# Side-chain replacements in a minibinder against the zinc uptake regulation protein

Target, the zinc uptake regulation protein or a portion of it: MQRMTRQRAAVSEVLADTEDFRSAQQLHDMLREAGHSVGLATVYRTMQTLAENGDVDVLRNAEGESLFRRCRKQVHHHHLVCRVCGRTVELDAGIVEQWAAEVGQSHGFVDVEHTAELFGTCAECTAAGAVGTRDA

Starting binder, 66 residues in four helices: SEEEKRRIAERMIEYYMRKAKKNGDKDFYNFLLKYYKNLDEEAVEDFFDMLGEDDWEEFLEELLEQ

Structure prediction before any mutation:
Amino acid sequence: MQRMTRQRAAVSEVLADTEDFRSAQQLHDMLREAGHSVGLATVYRTMQTLAENGDVDVLRNAEGESLFRRCRKQVHHHHLVCRVCGRTVELDAGIVEQWAAEVGQSHGFVDVEHTAELFGTCAECTAAGAVGTRDA
Amino acid sequence: SEEEKRRIAERMIEYYMRKAKKNGDKDFYNFLLKYYKNLDEEAVEDFFDMLGEDDWEEFLEELLEQ
Repeated sequence: MQRMTRQRAAVSEVLADTEDFRSAQQLHDMLREAGHSVGLATVYRTMQTLAENGDVDVLRNAEGESLFRRCRKQVHHHHLVCRVCGRTVELDAGIVEQWAAEVGQSHGFVDVEHTAELFGTCAECTAAGAVGTRDA
Repeated sequence: SEEEKRRIAERMIEYYMRKAKKNGDKDFYNFLLKYYKNLDEEAVEDFFDMLGEDDWEEFLEELLEQ
């Protein structure tokens, strides 16, 4: 009740400090660095609640872990995310939406839904010696 | 004692794993499973360090209901 409101306020404060997607564990670390005493189990529960209510944007990485960010005013369905540092670029979804609609229509489907998230390694991480496609 | 700490941690992890599974919280479940597989003295201390007073209160209330 009052405890839950304070906990949500603390999480919202930490989420406002970054535009990058973060895991619940990273958010817990950030909360502790900011001086909040919220426990890890509570952070997981809070993030699940915020995601269910649509109060945060949610992505799943290649490992299946959920990443969270403050919900932006502009609705974005697609992101390009660095798998190393989490740097995120918002994508214009128009061409993907058009393609998905055309495929659905050509096969007689309606109300087609899709998701498309891209994961790679950003230029900064690549310069730092991240995984490359070069053999030599 | 260290044995009592380990036993308490195991019970807390099992409680939260059951709750996470019921709620479909795969992230928390997998996190807890990592600790459950190897709960040595260091892991027990790390687990307790991540908990807050609110987490402890929730767990203790569950124990009293049993």

The site centres on a helical stretch of the target from Leu40 to Gln48, flanked by Arg3, Gln7, Gln25, His28, Arg32 and a strand carrying Ser66. The binder initially lays Tyr16, Phe28 and Phe31 against this surface, hydrogen bonds through Asp27, Asp54 and Asp55, and pairs Asp49, Glu57 and Glu58 with target arginines.

All structures and binding effects described here come from prediction, not from laboratory measurement. Each mutant is compared with the parent, meaning the best design up to that point.

## 1. Lys19 to Val and Met50 to Gln

These replacements are predicted to help binding, and the mutant becomes the parent. In the binder's first helix, Lys19 lies near the target's Arg45, so valine plausibly relieves a repulsion between positive charges. In the third helix, Gln50 keeps methionine's packing and backbone hydrogen bond with target Leu40, but loses the backbone bonds to His28 and Arg32. Binder Asp27 also gains a salt bridge to target Arg60. Neither replacement can be credited separately.

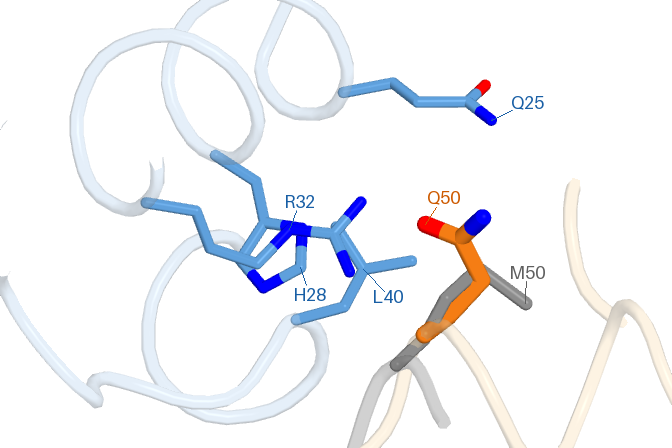
Met50 to Gln beside target Gln25, His28, Arg32 and Leu40, with the old side chain gray, the new one orange and target residues blue. These views use one predicted model apiece and draw its polar contacts as dashes; a bond that most other predictions lack is treated as absent in the text.

## 2. Asp25 to Val and Asp27 to Trp

Predicted affinity falls sharply. In the parent, the loop residue Asp25 rests against target Gln48, while Asp27, in the second helix, bonds to target Ser66 and Arg60. The mutant cannot be placed reliably, so its contacts are unknown, but two hydrophobic side chains probably suit these polar partners poorly.

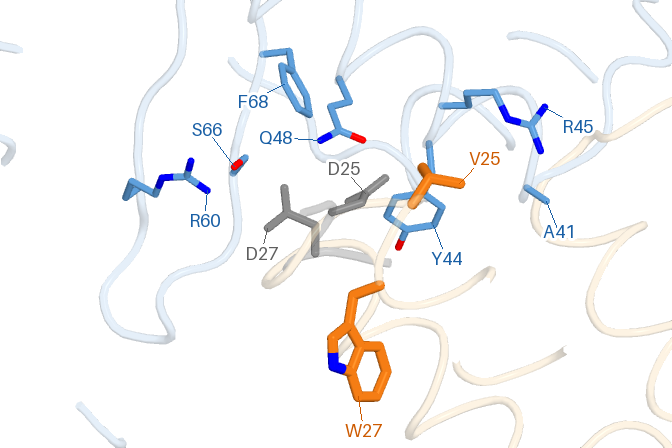
Asp27 to Trp and Asp25 to Val, overlaid on the parent's pose near target Tyr44, Gln48, Arg60 and Ser66.

## 3. Asp25 to Asn, Phe28 to Tyr, Leu51 to Gln and Glu58 to His

The binder's modelled hold is much looser, with no dependable binding mode. Tyrosine adds a hydroxyl where Phe28 packs against target Ala41 and Tyr44, and histidine is unlikely to sustain Glu58's salt bridge to target Arg45. Asp25 and Leu51 lie in loops, by target Gln48 and Gly39 respectively. The loss cannot be assigned to any one replacement.

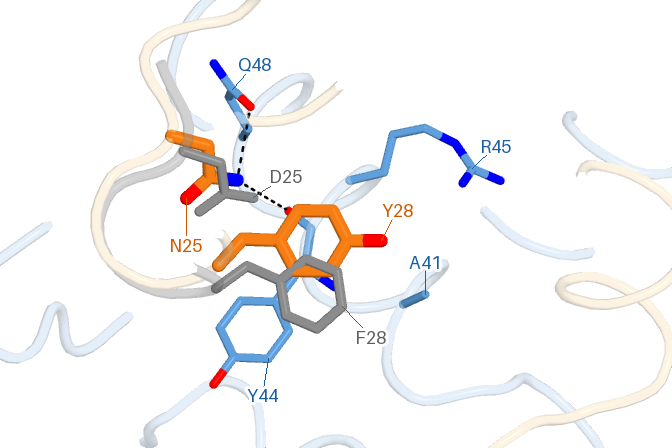
Asp25 to Asn and Phe28 to Tyr beside target Ala41, Tyr44, Arg45 and Gln48.

## 4. Asp25 to Ser and Phe31 to Trp

Binding is predicted to be impaired, and the binder's position becomes uncertain. Phe31, in the second helix, lies against target Gln25, Leu40 and Tyr44, where the larger indole may not fit. Serine may equally be too short to reach target Gln48.

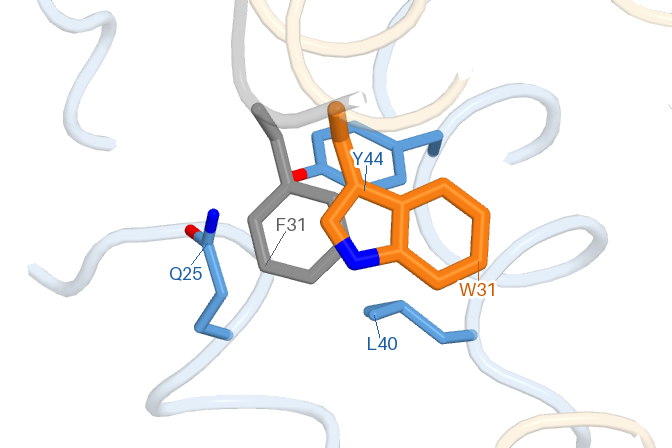
Phe31 to Trp among target Gln25, Leu40 and Tyr44.

## 5. Asp27 to Arg and Glu58 to Gln

The predicted interface is far worse than the parent's, and no reliable arrangement emerges. Arginine puts a long, positive side chain where Asp27 bonds to target Ser66 and Arg60, while glutamine removes the charge facing target Arg45. Both plausibly weaken the match with a basic surface.

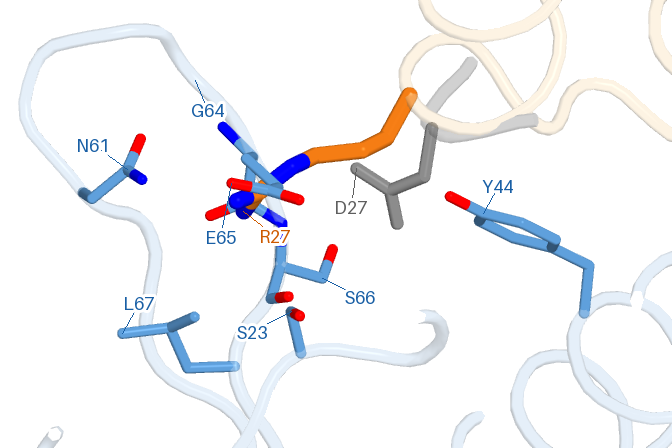
Asp27 to Arg, overlaid on the parent's pose near target Tyr44, Gly64, Glu65 and Ser66.

## 6. Gln50 to His and Gly52 to Pro

In the prediction, this pair seems to hurt binding badly, leaving the docking unresolved. Gln50 holds target Leu40 through both backbone and packing, and the loop residue Gly52 grazes target Ser37 and Gly39. Proline may distort this loop, or the histidine ring may sit poorly against the leucine.

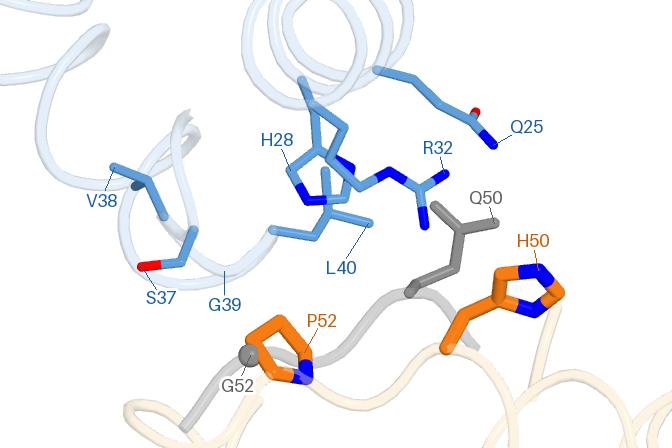
Gln50 to His and Gly52 to Pro, overlaid on the parent's pose near target His28, Ser37, Gly39 and Leu40.

## 7. Asp25 to Asn, Phe28 to Gln, Phe31 to Tyr and Asp54 to Gln

Computed affinity drops steeply, and the model finds no convincing placement. Besides altering the loop at target Gln48, the mutant makes both phenylalanine positions more polar where they cover target Leu40, Ala41 and Tyr44. It also lengthens and neutralizes Asp54, which bonds from the fourth helix to target Gln7, Thr42 and the Gly39 backbone. Disturbed packing or hydrogen bonding could each explain the result.

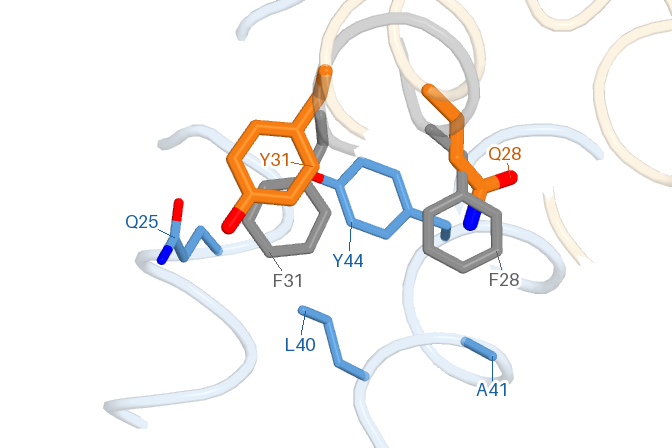
Phe31 to Tyr and Phe28 to Gln, overlaid on the parent's pose near target Gln25, Leu40, Ala41 and Tyr44.

## 8. Leu51 to Met and Leu63 to Glu

The predicted hold is tighter, and both replacements are carried forward. Met51 brushes target Ala41 as well as Gly39, whereas position 63, in the fourth helix, has no lasting target contact in either form. Binder Asp27 loses its salt bridge to target Arg60, and Asp49 its backbone bond to target Arg32. These contacts do not explain the gain.

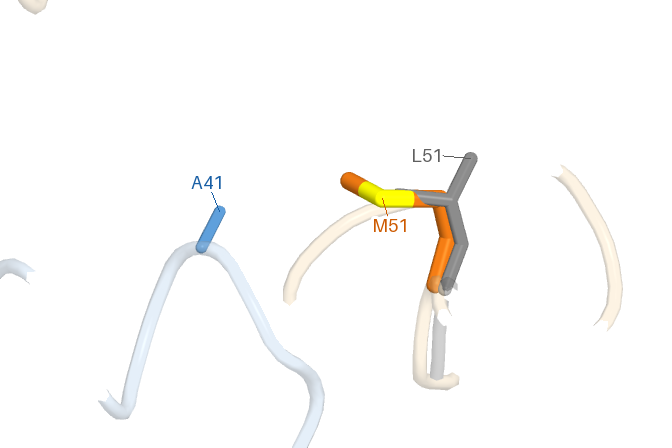
Leu51 to Met beside target Ala41.

## 9. Asn23 to Asp and Asp55 to Glu

Modelled binding is impaired. Position 23, at the end of the first helix, keeps its backbone bond to target Gln48. Asp55 bonds to the backbone of target Leu40, Ala41 and Thr42, as an acid suits the exposed amide groups at the start of a helix. The longer Glu55 loses the Leu40 bond, and neighbouring Asp54 loses its bond to target Thr42. This suggests a length requirement, although Asp23 may contribute.

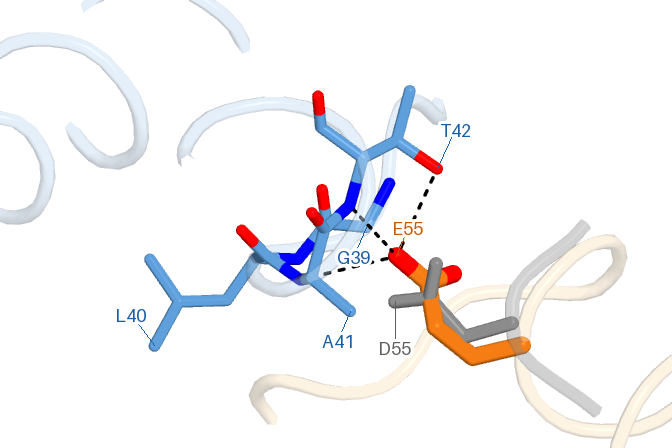
Asp55 to Glu against target Gly39, Leu40, Ala41 and Thr42.

## 10. Asn23 to Leu, Asp27 to Glu, Phe28 to Val and Phe31 to Leu

The interface is expected to be much worse than the parent's, and its geometry is undetermined. Valine and leucine offer less surface than the rings covering target Leu40, Ala41 and Tyr44. Glu27 may overreach target Ser66, and Leu23 puts a hydrocarbon beside target Gln48. These effects cannot be separated.

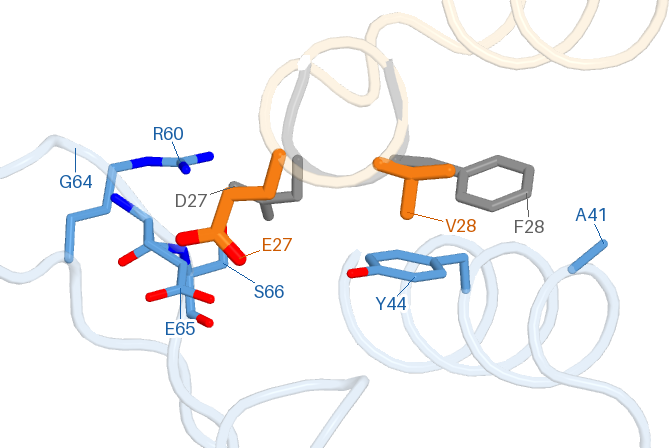
Asp27 to Glu and Phe28 to Val, overlaid on the parent's pose near target Ala41, Tyr44, Arg60 and Ser66.

## 11. Asp25 to Gln and Glu57 to Asp

These replacements seem to hurt predicted binding. Where Asp25 packs on target Gln48, the binder's new glutamine only skims that residue, Tyr44 and Arg45. In the fourth helix, the shorter Asp57 loses the salt bridge to target Arg3. Either loss could be responsible.

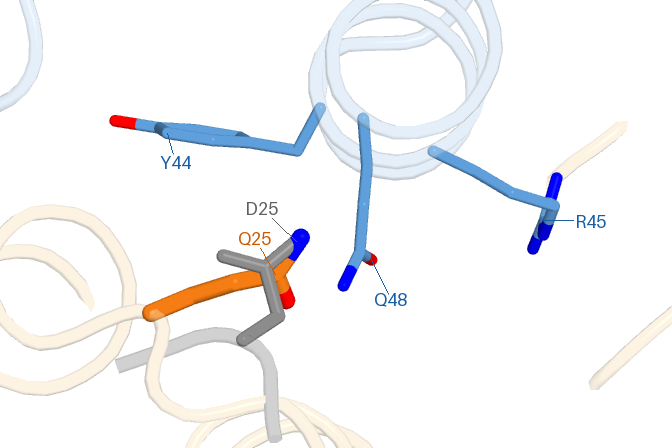
Asp25 to Gln beside target Tyr44, Arg45 and Gln48.

## 12. Gln50 to Gly

Predicted affinity is far lower. Glycine keeps the backbone hydrogen bond with target Leu40 but loses glutamine's packing against Leu40 and His28. The backbone bond alone thus appears insufficient, though glycine may also destabilize the binder's third helix.

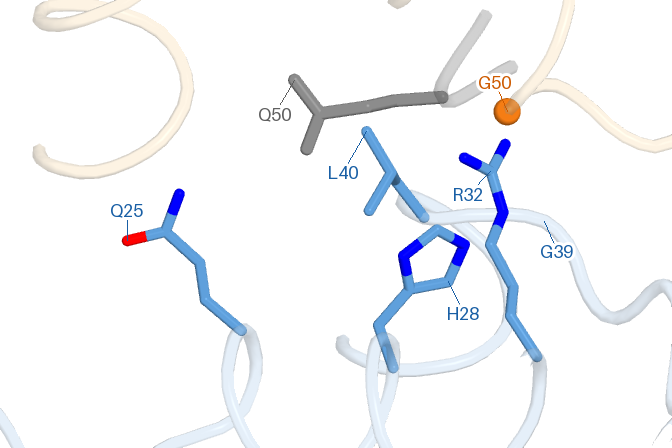
Gln50 to Gly near target Gln25, His28, Arg32, Gly39 and Leu40.

## 13. Trp56 to Phe

The computed hold is looser. Neither residue makes a persistent target contact from this fourth-helix position, yet binder Gln50 stops packing on target Leu40. The larger ring may support the binder's own structure and so position the interface indirectly.

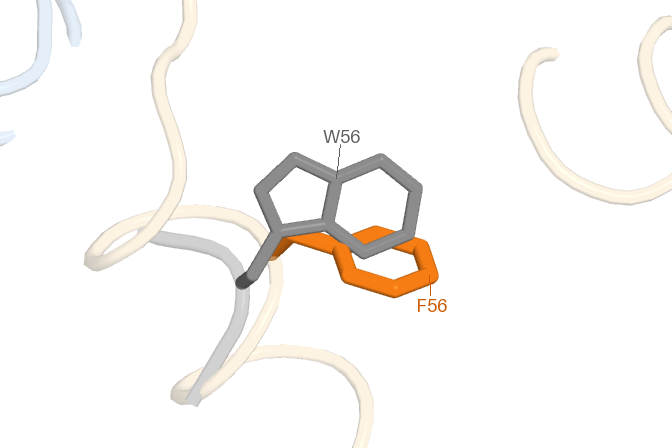
Trp56 to Phe, with no target residue close enough to be drawn.

## 14. Val19 to Ile, Asp27 to Asn, Phe28 to Tyr and Gly52 to Gln

Binding is predicted to be severely impaired, with no trustworthy model of the complex. Asn27 removes the charge at target Ser66, and Tyr28 adds a hydroxyl by target Ala41 and Tyr44. Ile19 and Gln52 add bulk near target Arg45 and Gly39 respectively. Tyr28 also appears in mutant 3, which raises suspicion without isolating it.

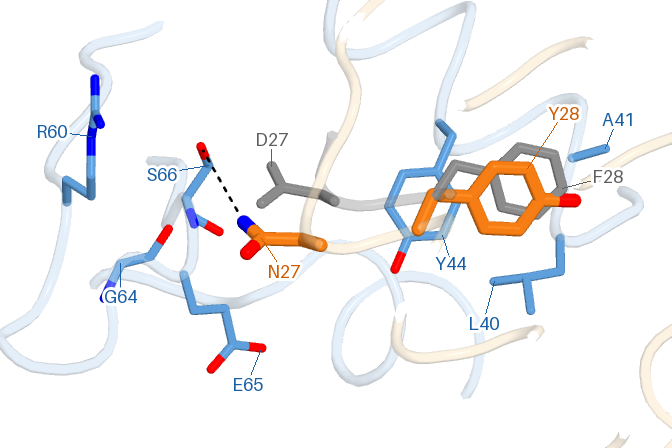
Asp27 to Asn and Phe28 to Tyr near target Ala41, Tyr44, Arg60 and Ser66.

## 15. Asp25 to Asn

The modelled interface is better than the parent's, and this mutant succeeds it. Asn25 retains the packing on target Gln48 and adds hydrogen bonds to that residue and to the backbone of target Tyr44. An amide can donate hydrogen bonds, unlike a carboxylate, and the result with glutamine hints that length matters too. The losses in mutants 3 and 7, which also carry Asn25, probably arise from their other replacements.

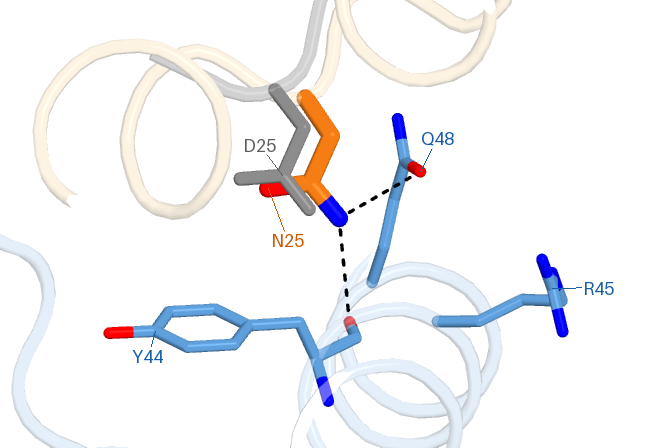
Asp25 to Asn beside target Tyr44, Arg45 and Gln48.

## 16. Tyr16 to Ile, Asn23 to Met, Phe31 to Met and Glu58 to Gln

This set is predicted to hurt binding. Ile16, in the first helix, loses tyrosine's contact with target Ala41, and Met31 keeps target Leu40 and Tyr44 but loses Gln25. Gln58 makes a hydrogen bond to target Arg45 in place of a salt bridge. Met23 gains packing on that arginine, and binder Gln50 and Asp54 gain bonds to target His28 and Gln7, but these apparently do not compensate.

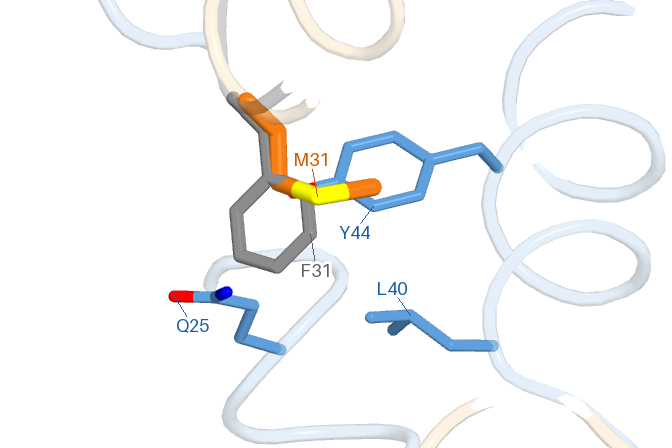
Phe31 to Met among target Gln25, Leu40 and Tyr44.

## 17. Glu2 to Gly, Asn23 to Glu, Tyr36 to Lys and Leu64 to Ala

Computed affinity rises, and all four replacements enter the parent. Glu23 keeps the backbone bond to target Gln48 and adds a salt bridge to target Arg45, which Asp23 does not form in mutant 9. Binder Val19 and Phe28 now pack on that arginine, and Gly24 bonds through its backbone to target Gln48. Glu23 is the likeliest cause, since the other positions have no regular target contact, but it is not tested alone.

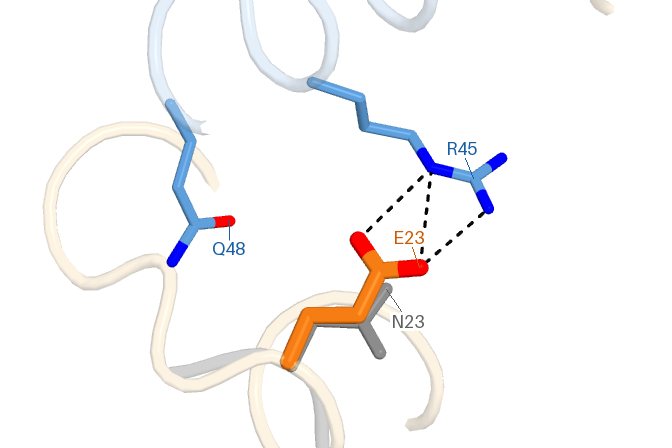
Asn23 to Glu beside target Arg45 and Gln48.

## 18. Glu23 to Gln and Glu58 to Phe

The predicted hold is far looser. Both salt bridges to target Arg45 disappear, along with its packing against binder Val19 and Phe28 and the Gly24 bond to target Gln48. Phe58 packs on target Arg3 and Arg45, and binder Glu61 pairs with Arg3, without making up the loss. Arg45 appears to favor acidic partners, although their separate contributions remain unknown.

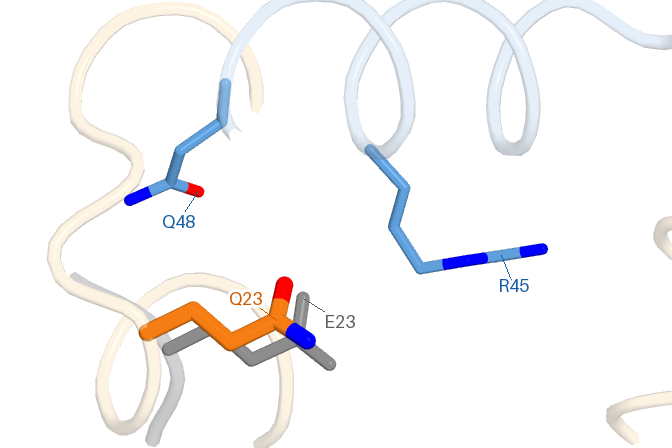
Glu23 to Gln beside target Arg45 and Gln48.

## 19. Glu57 to Asp

Predicted binding is essentially preserved, and the parent is retained. Aspartate again loses the salt bridge to target Arg3, which therefore seems to contribute little. This points to the glutamine at binder position 25 as the liability in mutant 11, although the parents differ.

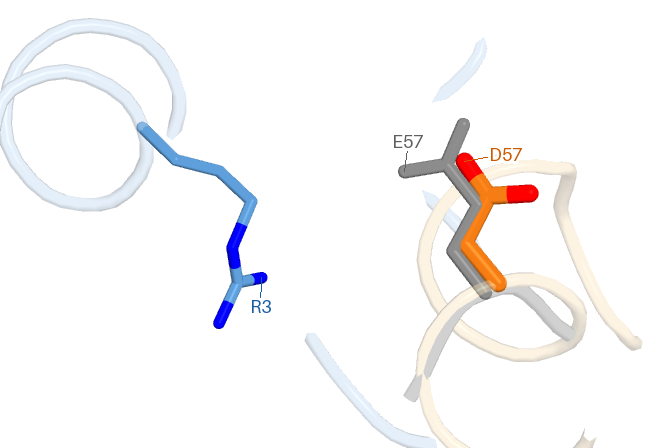
Glu57 to Asp near target Arg3.

## The final design and what the target favors

The best design overall is mutant 17: SGEEKRRIAERMIEYYMRVAKKEGNKDFYNFLLKYKKNLDEEAVEDFFDQMGEDDWEEFLEEEAEQ

It carries Gly2, Val19, Glu23, Asn25, Lys36, Gln50, Met51, Glu63 and Ala64 as replacements. Its interface is modelled confidently, and its predicted binding is far better than that of the starting binder.

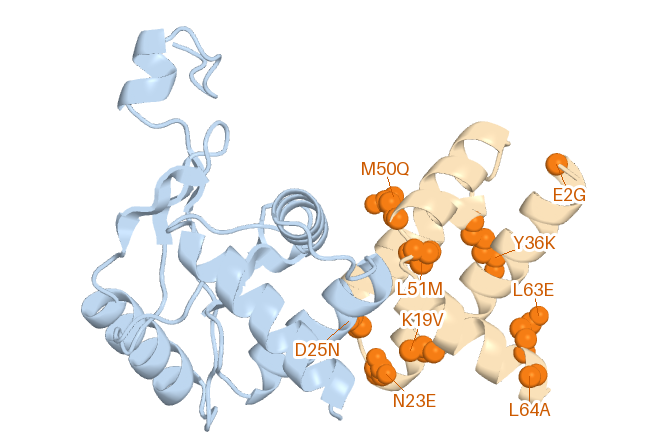
The final complex, with the target pale blue, the binder pale orange and side chains that differ from the start as orange spheres.

The predictions favor an aromatic centre bordered by well-fitted polar groups. Binder Tyr16, Phe28 and Phe31 cover target Leu40, Ala41 and Tyr44, and every mutant altering them fares worse, though always alongside other replacements. Target Arg45 is best met by glutamates at binder positions 23 and 58, with a small, uncharged residue at 19. Short polar side chains suit the hydrogen-bonding sites: Asn25 at target Tyr44 and Gln48, Asp27 at target Ser66, and Asp54 and Asp55 around target Gly39 to Thr42. Binder position 50 appears to need a side chain that packs on target Leu40, and Trp56 is worth keeping despite lying off the interface.

The predictions argue against placing positive charge beside target Arg45, removing its acidic partners, lengthening the short polar residues, resizing the aromatic rings or putting glycine at binder position 50. The salt bridges to target Arg3 and Arg60 appear dispensable.